# Side-chain replacements in a minibinder against anaerobic ribonucleoside-triphosphate reductase-activating protein

The surface covered by the binder ran along an N-terminal strand and the following loop of anaerobic ribonucleoside-triphosphate reductase-activating protein, extending onto neighbouring strands and loops. It combined hydrophobic side chains, charged groups and accessible backbone.

Target sequence: MEQTIRIAGLVKESIVDGPGFRYTLFTQGCPHHCPGCHNPETHDFAGGRLITVDEVTEDFFKNPMLKGITFSGGEPFAQAQVLASLAERIRAKGKDVVVYTGYTFEQLLSGIVPHAQELLAQTDLLIDGRFELEQRDLTLKFRGSANQRILDCPRSLLEGRAVHKSL

Starting 87-residue minibinder: QSLIDDILELVKNLAEEQREEYRSKRPANEELDSSGIRDYMKDFARRFPEFRNASDEDLERLLSYAVLYYNVGTDMEALERLIERIQ

Predicted complex (target, then binder):
């Protein structure tokens, strides 16, 4: 049967959402409600539109310049199971996966988010932490506030702790 | 190296434009039309005599490396070698 993702939007060629050319998928639905959020329109879990894993996969591979896919938007881990399926297809052909999340790595490991470990297992770079307006720093690459971390996800899973990725 | 500097300045300017588009359009609700970045970058690169006759594949590889170098600051030697091979 067809797997679907509720998305708020797509940016098919981004150079600002992680290393290299990115296909950025903005998920719809976010429980965090961070003050000063850049994407408040993505909070409504009933908003956005549906797209299939097959459609995104086909669309992604039309552009050989892409280094990988980035999941952002609302909260990607709210749809962790279907995004893990998409990420697996992307990685099977040598492309990488970047995920932005309002959860911390420690929260995702704790089991409070259904299927979180399935998506973590398919994540190369995890940018975790809630946006905190009082720590906003517009000079940061790929992050909105200084409390957010850029983590080597496979290494972090192997070691059972957050391992920072130097970029 | 003037040519490398010009390519990296192109990448910087496009990144700033894309950030501005995010602020003004809020990419959540519709696809942002970014399909032209690749074509624009290739057209710009072909204005250099060194790249006038380069294939689309070679230019796409070059530009992918330039964006990656701009993002994370590695592989300048690889970028230089690719530029030399394409010329």
């Amino acid at each position: 049967m067809e797997q679907t993702i509720r998305i708020a939007g797509l940016v098919k060629e981004s150079i600002v959402d992680g290393p290299g050319f990115r296909y950025t998928l903005f998920t719809q639905g976010c429980p965090h409600h961070c003050p000063g959020c850049h994407n408040p329109e993505t909070h409504d879990f009933a908003g956005g539109r549906l797209i299939t894993v097959d459609e995104v996969t086909e669309d992604f591979f039309k552009n050989p310049m892409l280094k990988g896919i980035t999941f952002s938007g609302g909260e990607p881990f709210a749809q962790a199971q279907v995004l893990a399926s998409l990420a697996e297809r992307i990685r099977a052909k040598g492309k990488d996966v970047v995920v932005y999340t309002g959860y911390t790595f420690e929260q995702l490991l704790s089991g409070i988010v259904p299927h979180a470990q399935e998506l973590l297992a398919q994540t190369d770079l995890l940018i975790d932490g809630r946006f905190e307006l009082e720590q906003r720093d517009l000079t940061l690459k790929f992050r909105g506030s200084a409390n957010q971390r850029i983590l080597d996800c496979p290494r972090s899973l192997l070691e059972g702790r957050a391992v920072h990725k130097s970029l | 190296q003037s040519l490398i500097d010009d390519i990296l300045e192109l990448v910087k300017n496009l990144a700033e434009e894309q950030r501005e588009e995010y602020r003004s359009k809020r990419p959540a609700n519709e696809e942002l039309d970014s399909s032209g970045i690749r074509d624009y970058m290739k057209d710009f690169a072909r204005r250099f005599p060194e790249f006038r006759n380069a294939s689309d594949e070679d230019l796409e590889r070059l530009l992918s490396y330039a964006v990656l170098y701009y993002n994370v600051g590695t592989d300048m030697e690889a970028l230089e070698r690719l530029i030399e091979r394409i010329q």

The binder's first helix lay against target V16 and D17, its short strand paired with target L10, and its second and third helices covered target F21 and M65. All structures and changes in binding were computed rather than measured. Each candidate was made from the running best, initially the starting design, and its replacements were carried forward only where stated.

## E31Y and N71I

Variant E31Y/N71I was predicted to be strongly affinity-lowering. Binder E31 had formed salt bridges with target K12 and R49, while N71, in the third helix, had hydrogen-bonded to the backbone of target G20. Tyrosine lacks the charge and isoleucine the amide, so either loss may have mattered, but the candidate could not be placed reliably on the target.

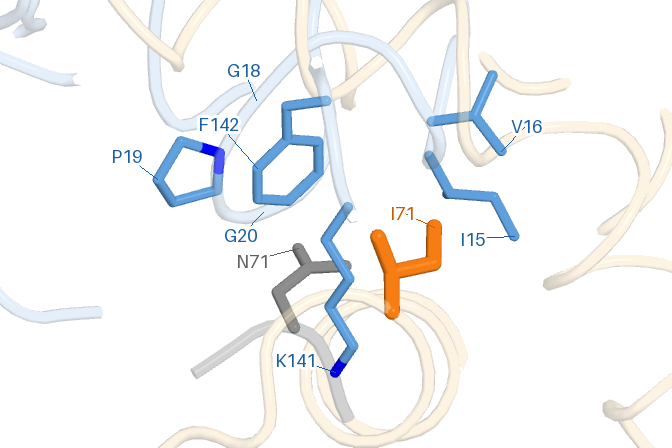
N71I is overlaid on the earlier pose near target P19, G20 and F142, with the old side chain gray, the new one orange and target residues blue. Only one of the repeated predictions is pictured each time, with dashes for its possible hydrogen bonds; the discussion ignores those that don't recur across predictions.

## S34N and N71Q

Against the running best, S34N/N71Q was modelled as much weaker. S34, in the binder's strand, had hydrogen-bonded to the backbone of target K12 and E13. Both replacements lengthened side chains that contacted backbone, possibly disturbing their geometry, although no dependable complex emerged to separate their effects.

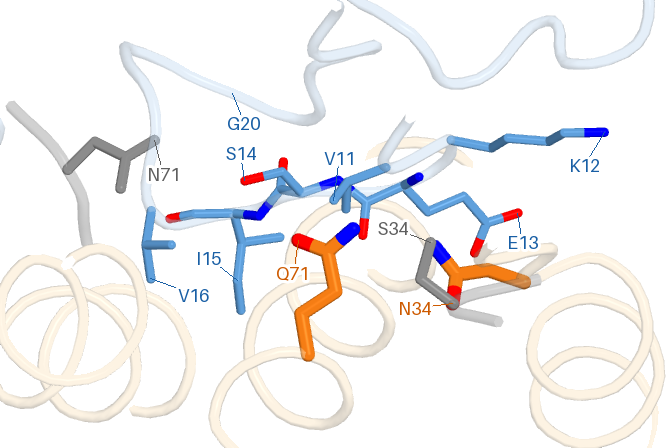
N71Q and S34N are overlaid on the earlier pose near target K12, E13 and G20.

## E31D and I37A

With E31D and I37A, binding was expected to be far poorer. Aspartate kept the charge of binder E31 but offered less reach toward target K12 and R49, while alanine removed most of the loop side chain that had rested on target F21. Either shortening could have contributed, though the new binding mode was unresolved.

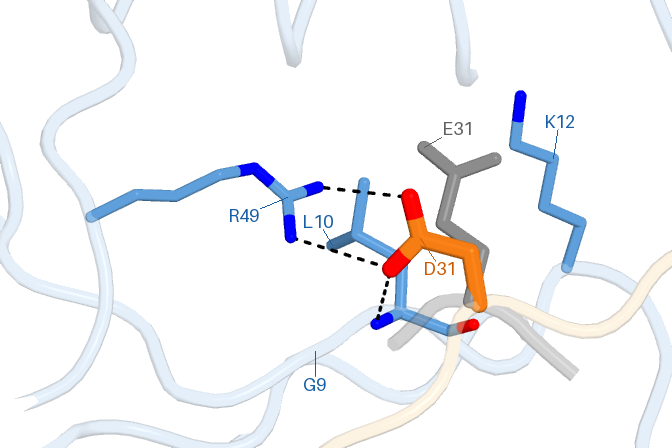
E31D is shown with target L10, K12 and R49.

## S34D and V72Q

S34D and V72Q were predicted to render the binder less potent at binding than the running best. Binder D34 lost serine's hydrogen bonds and only grazed target E13, plausibly because a carboxylate cannot donate to backbone carbonyls. In the third helix, Q72 retained valine's contacts with target P19 and L167, but brought a polar group to these nonpolar partners.

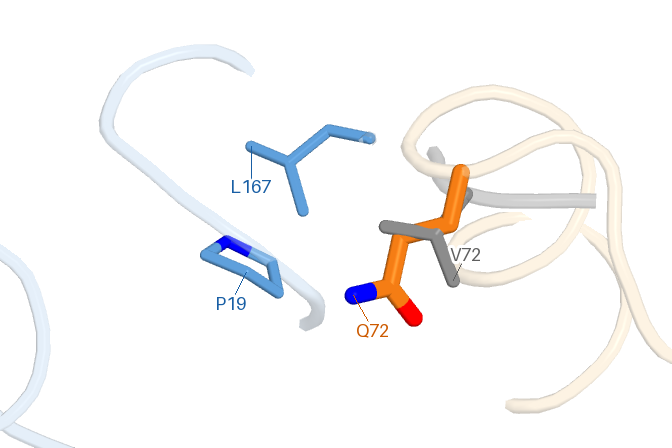
V72Q is shown with target P19 and L167.

## Y22K and R38V

When Y22K and R38V were made, predicted binding went up, and both were carried forward. In the first helix, Y22 had touched target V11, V16 and F26 and hydrogen-bonded to target S14 and D17; lysine exchanged all this for a salt bridge with D17. In the second helix, V38 gave up arginine's salt bridge with target E13 and hydrogen bond to target N63, but reached target F21 while still touching M65. Valine may have suited this hydrophobic patch better, although neither replacement was tested alone.

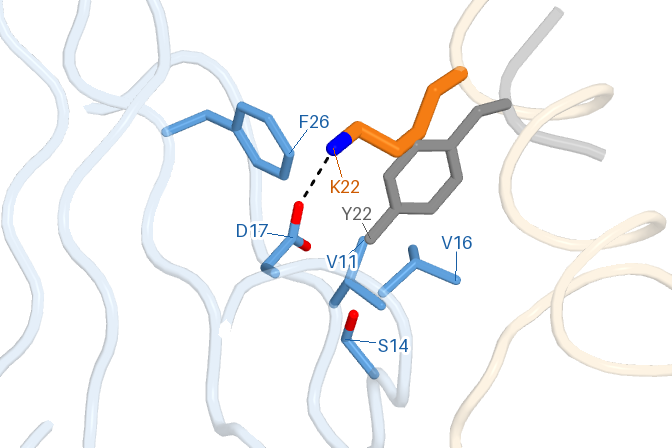
Y22K is shown with target S14, D17 and F26.

## G36N and I37A

The binder bearing G36N and I37A was predicted to stick about as well as the running best. Loop position 36 skimmed target E13 with either residue. Binder A37 lost isoleucine's packing against E13 but kept its main-chain hydrogen bond, which needs no particular side chain.

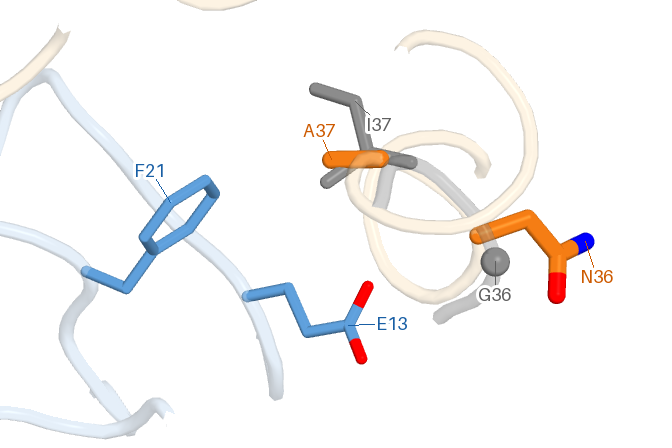
I37A and G36N are shown with target E13 and F21.

## I37K and S64I

Variant I37K/S64I was computed to be affinity-lowering. Both new side chains, in the loop and third helix respectively, settled against target M65. Binder V38 meanwhile lost its hold on target E13 and F21, suggesting that the added contacts displaced more useful ones.

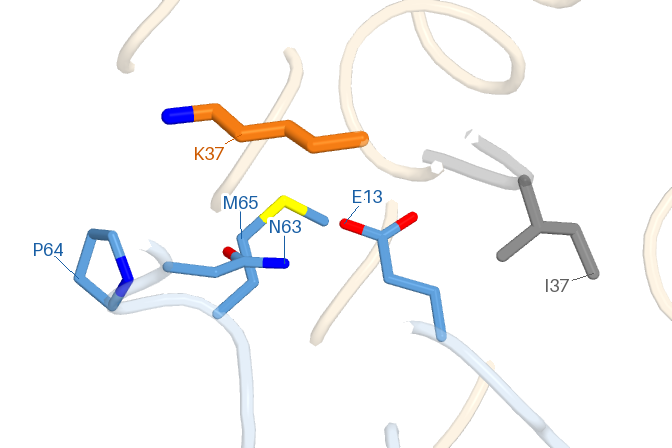
I37K is shown near target E13 and M65, with the old binder superposed on the new pose.

## P27M and N71Q

Against the running best, P27M/N71Q was modelled as stronger, and both replacements were retained. Position 27, in the first helix, had no persistent target contact before or after. Binder Q71 preserved asparagine's hydrogen bonds to the backbone of target I15 and G20 and added target G18, presumably through its longer reach. Binder I37 also gained contact with target I15 and F21. N71Q had fared badly alongside S34N, so any benefit apparently depended on the surrounding sequence.

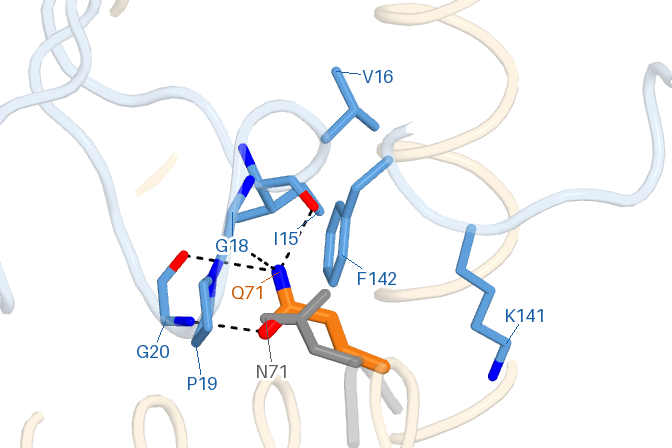
N71Q is shown with target I15, G18 and G20.

## Q18T and A28E

With Q18T and A28E, binding was expected to be far poorer. In the first helix, Q18 had hydrogen-bonded to the backbone of target E13 and I15; threonine, probably too short to do so, touched only target V16. Binder position 28 made no lasting contact with either residue, leaving Q18T the likelier cause.

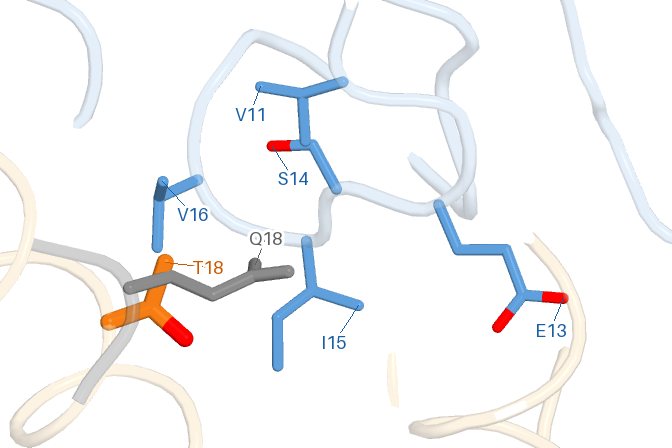
Q18T is shown with target E13, I15 and V16.

## A15I and V38Y

A15I and V38Y were predicted to render the binder much less potent at binding. Binder position 15, in the first helix, still touched target I15. Binder Y38 kept target M65 but lost valine's packing against target E13 and F21, and binder I37 and L68 also lost contacts. The added bulk may have disrupted a close fit.

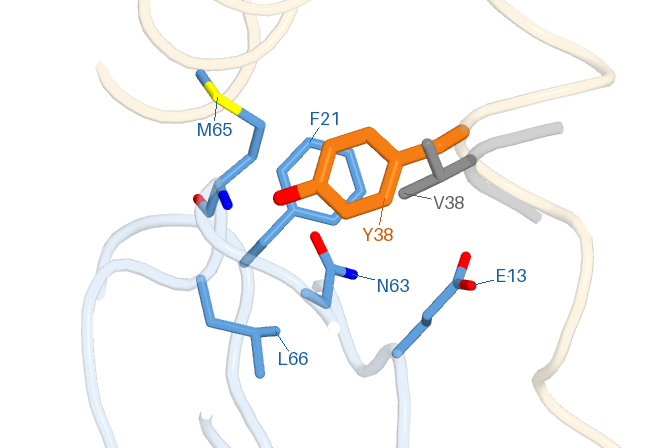
V38Y is shown with target E13, F21 and M65.

## K22R and K25R

When K22R and K25R were made, predicted binding stayed essentially unchanged. Binder R22 maintained the salt bridge with target D17 and added contact with target F26, without evident benefit. Position 25 in the same helix remained unengaged.

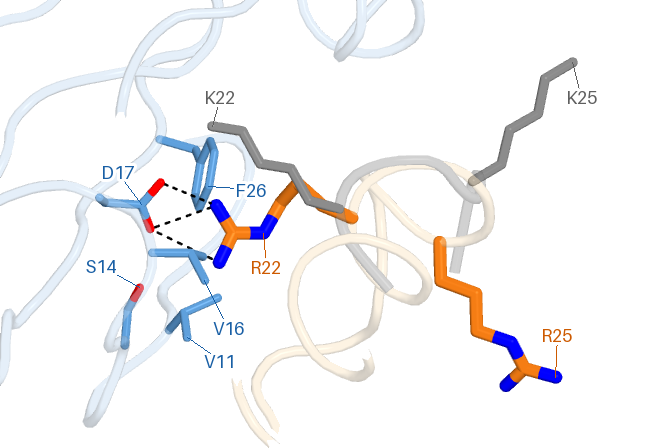
K22R and K25R are shown with target D17 and F26.

## K22E and L32F

The binder bearing K22E and L32F was predicted to stick about as well as the running best. Binder E22 touched target V11 and F26, but replaced the salt bridge with a like charge near target D17. In the binder's strand, F32 lay against target L10, V11 and F26, whereas leucine had only brushed L10. Either this packing offset the repulsion, or the salt bridge contributed little.

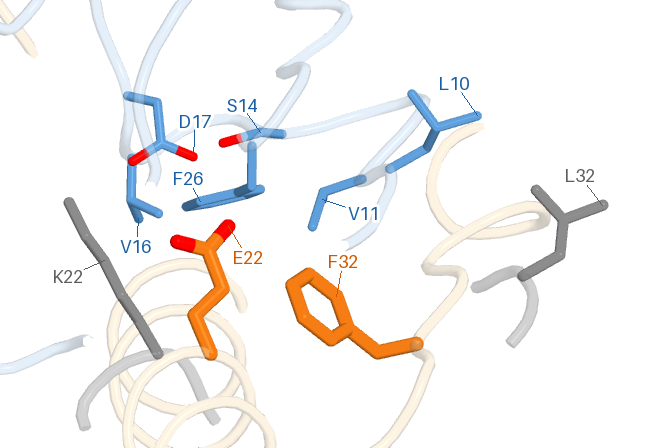
L32F and K22E are shown near target V11, D17 and F26, with the old binder superposed on the new pose.

## R19M and L63E

Variant R19M/L63E was predicted to be strongly affinity-lowering. R19, in the first helix, had rested on target V16, while L63, in the third, lay at the margin of target F21 and M65. A carboxylate there might have disfavoured that patch or the binder's own fold, but without a reliable complex the cause remained uncertain.

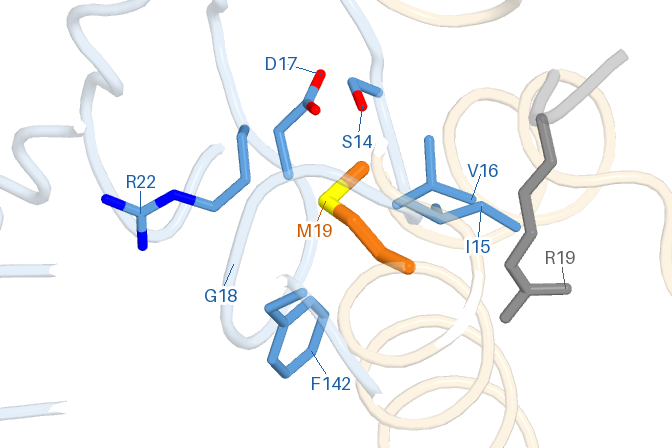
R19M is overlaid on the earlier pose near target V16 and D17.

## E31V and V72I

Against the running best, E31V/V72I was modelled as stronger, and both replacements were kept. By this stage binder E31 no longer formed its original salt bridges, and valine likewise made only glancing contact. Binder I72 retained target L167 and additionally reached target F142, suggesting that its extra carbon improved hydrophobic packing, although its effect was not isolated.

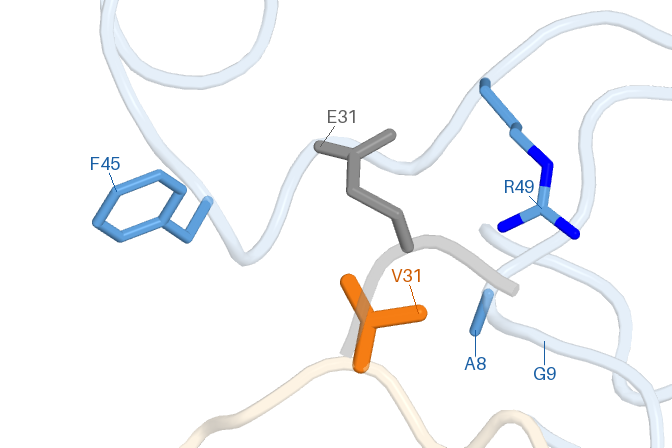
E31V is shown near target A8, G9 and R49, with the old binder superposed on the new pose.

## R23S and A28L

With R23S and A28L, binding was expected to be poorer. Neither first-helix position had engaged the target consistently. Binder L28 now touched target A8 and F26, but binder L32 lost target V11 and binder I37 lost target I15 and F21. The peripheral gain may have shifted the binder away from more central contacts.

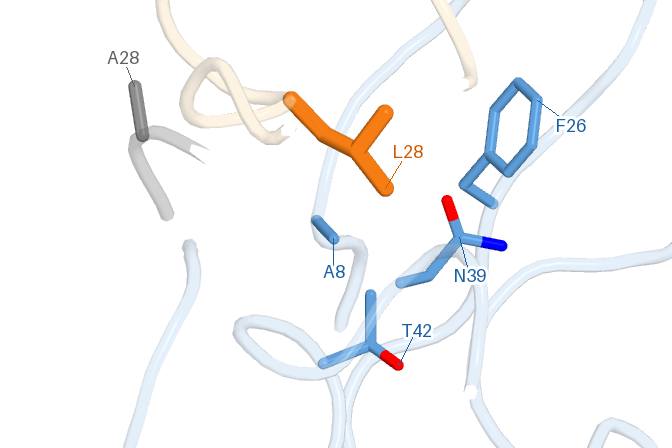
A28L is shown near target A8 and F26, with the old binder superposed on the new pose.

## Q18W and L32N

Q18W and L32N were predicted to render the binder much less potent at binding. Binder W18 lay against target V11, S14 and V16 but lacked glutamine's hydrogen bonds to the target backbone. Binder N32 lost both the strand pairing with target L10 and leucine's packing against target V11 and F26, and binder K22 parted from target D17. Both polar and hydrophobic anchoring appeared to suffer.

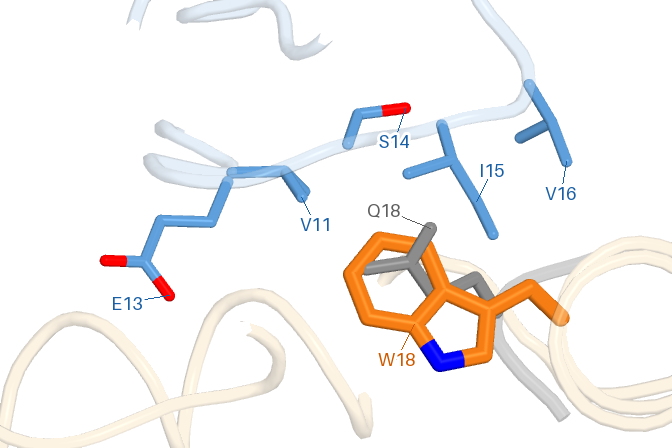
Q18W is shown with target V11, S14 and V16.

## The resulting design and the target's preferences

The best design carried Y22K, P27M, E31V, R38V, N71Q and V72I, and its predicted binding was far better than that of the starting design.

Final sequence: QSLIDDILELVKNLAEEQREEKRSKRMANEVLDSSGIVDYMKDFARRFPEFRNASDEDLERLLSYAVLYYQIGTDMEALERLIERIQ

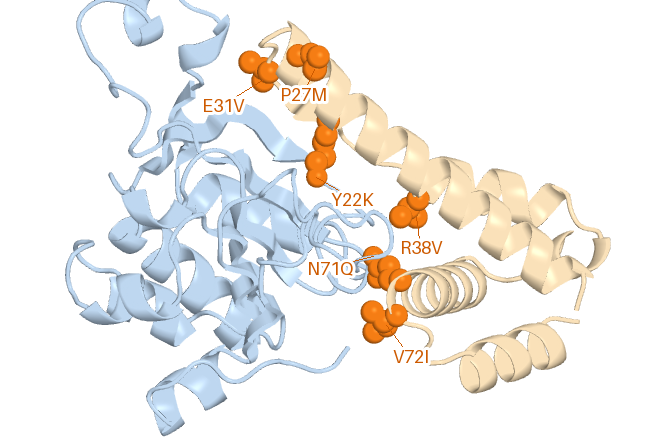
The final complex is shown with the target pale blue, the binder pale orange and side chains differing from the start as orange spheres.

Because replacements came in pairs, individual preferences remained inferences. The predictions favoured glutamines at binder positions 18 and 71, whose amides reached the backbone of the target loop between E13 and G20. Around them, they favoured hydrophobic side chains of moderate size: binder L32 against target V11 and F26, binder V38 against target F21 and M65, and binder I72 against target F142 and L167. Binder I37, M41, V67 and L68 completed the nonpolar cover, and the short strand stayed paired with target L10. Binder position 22 was more permissive, accepting lysine, arginine or, alongside F32, glutamate.

The predictions disfavoured candidates that removed the amide at binder position 18 or 71, replaced S34 with asparagine or aspartate, enlarged positions 15 and 38 together, or introduced charge at 37 or 63. They also weighed against gaining peripheral contacts at the expense of the fit around target E13, I15 and F21.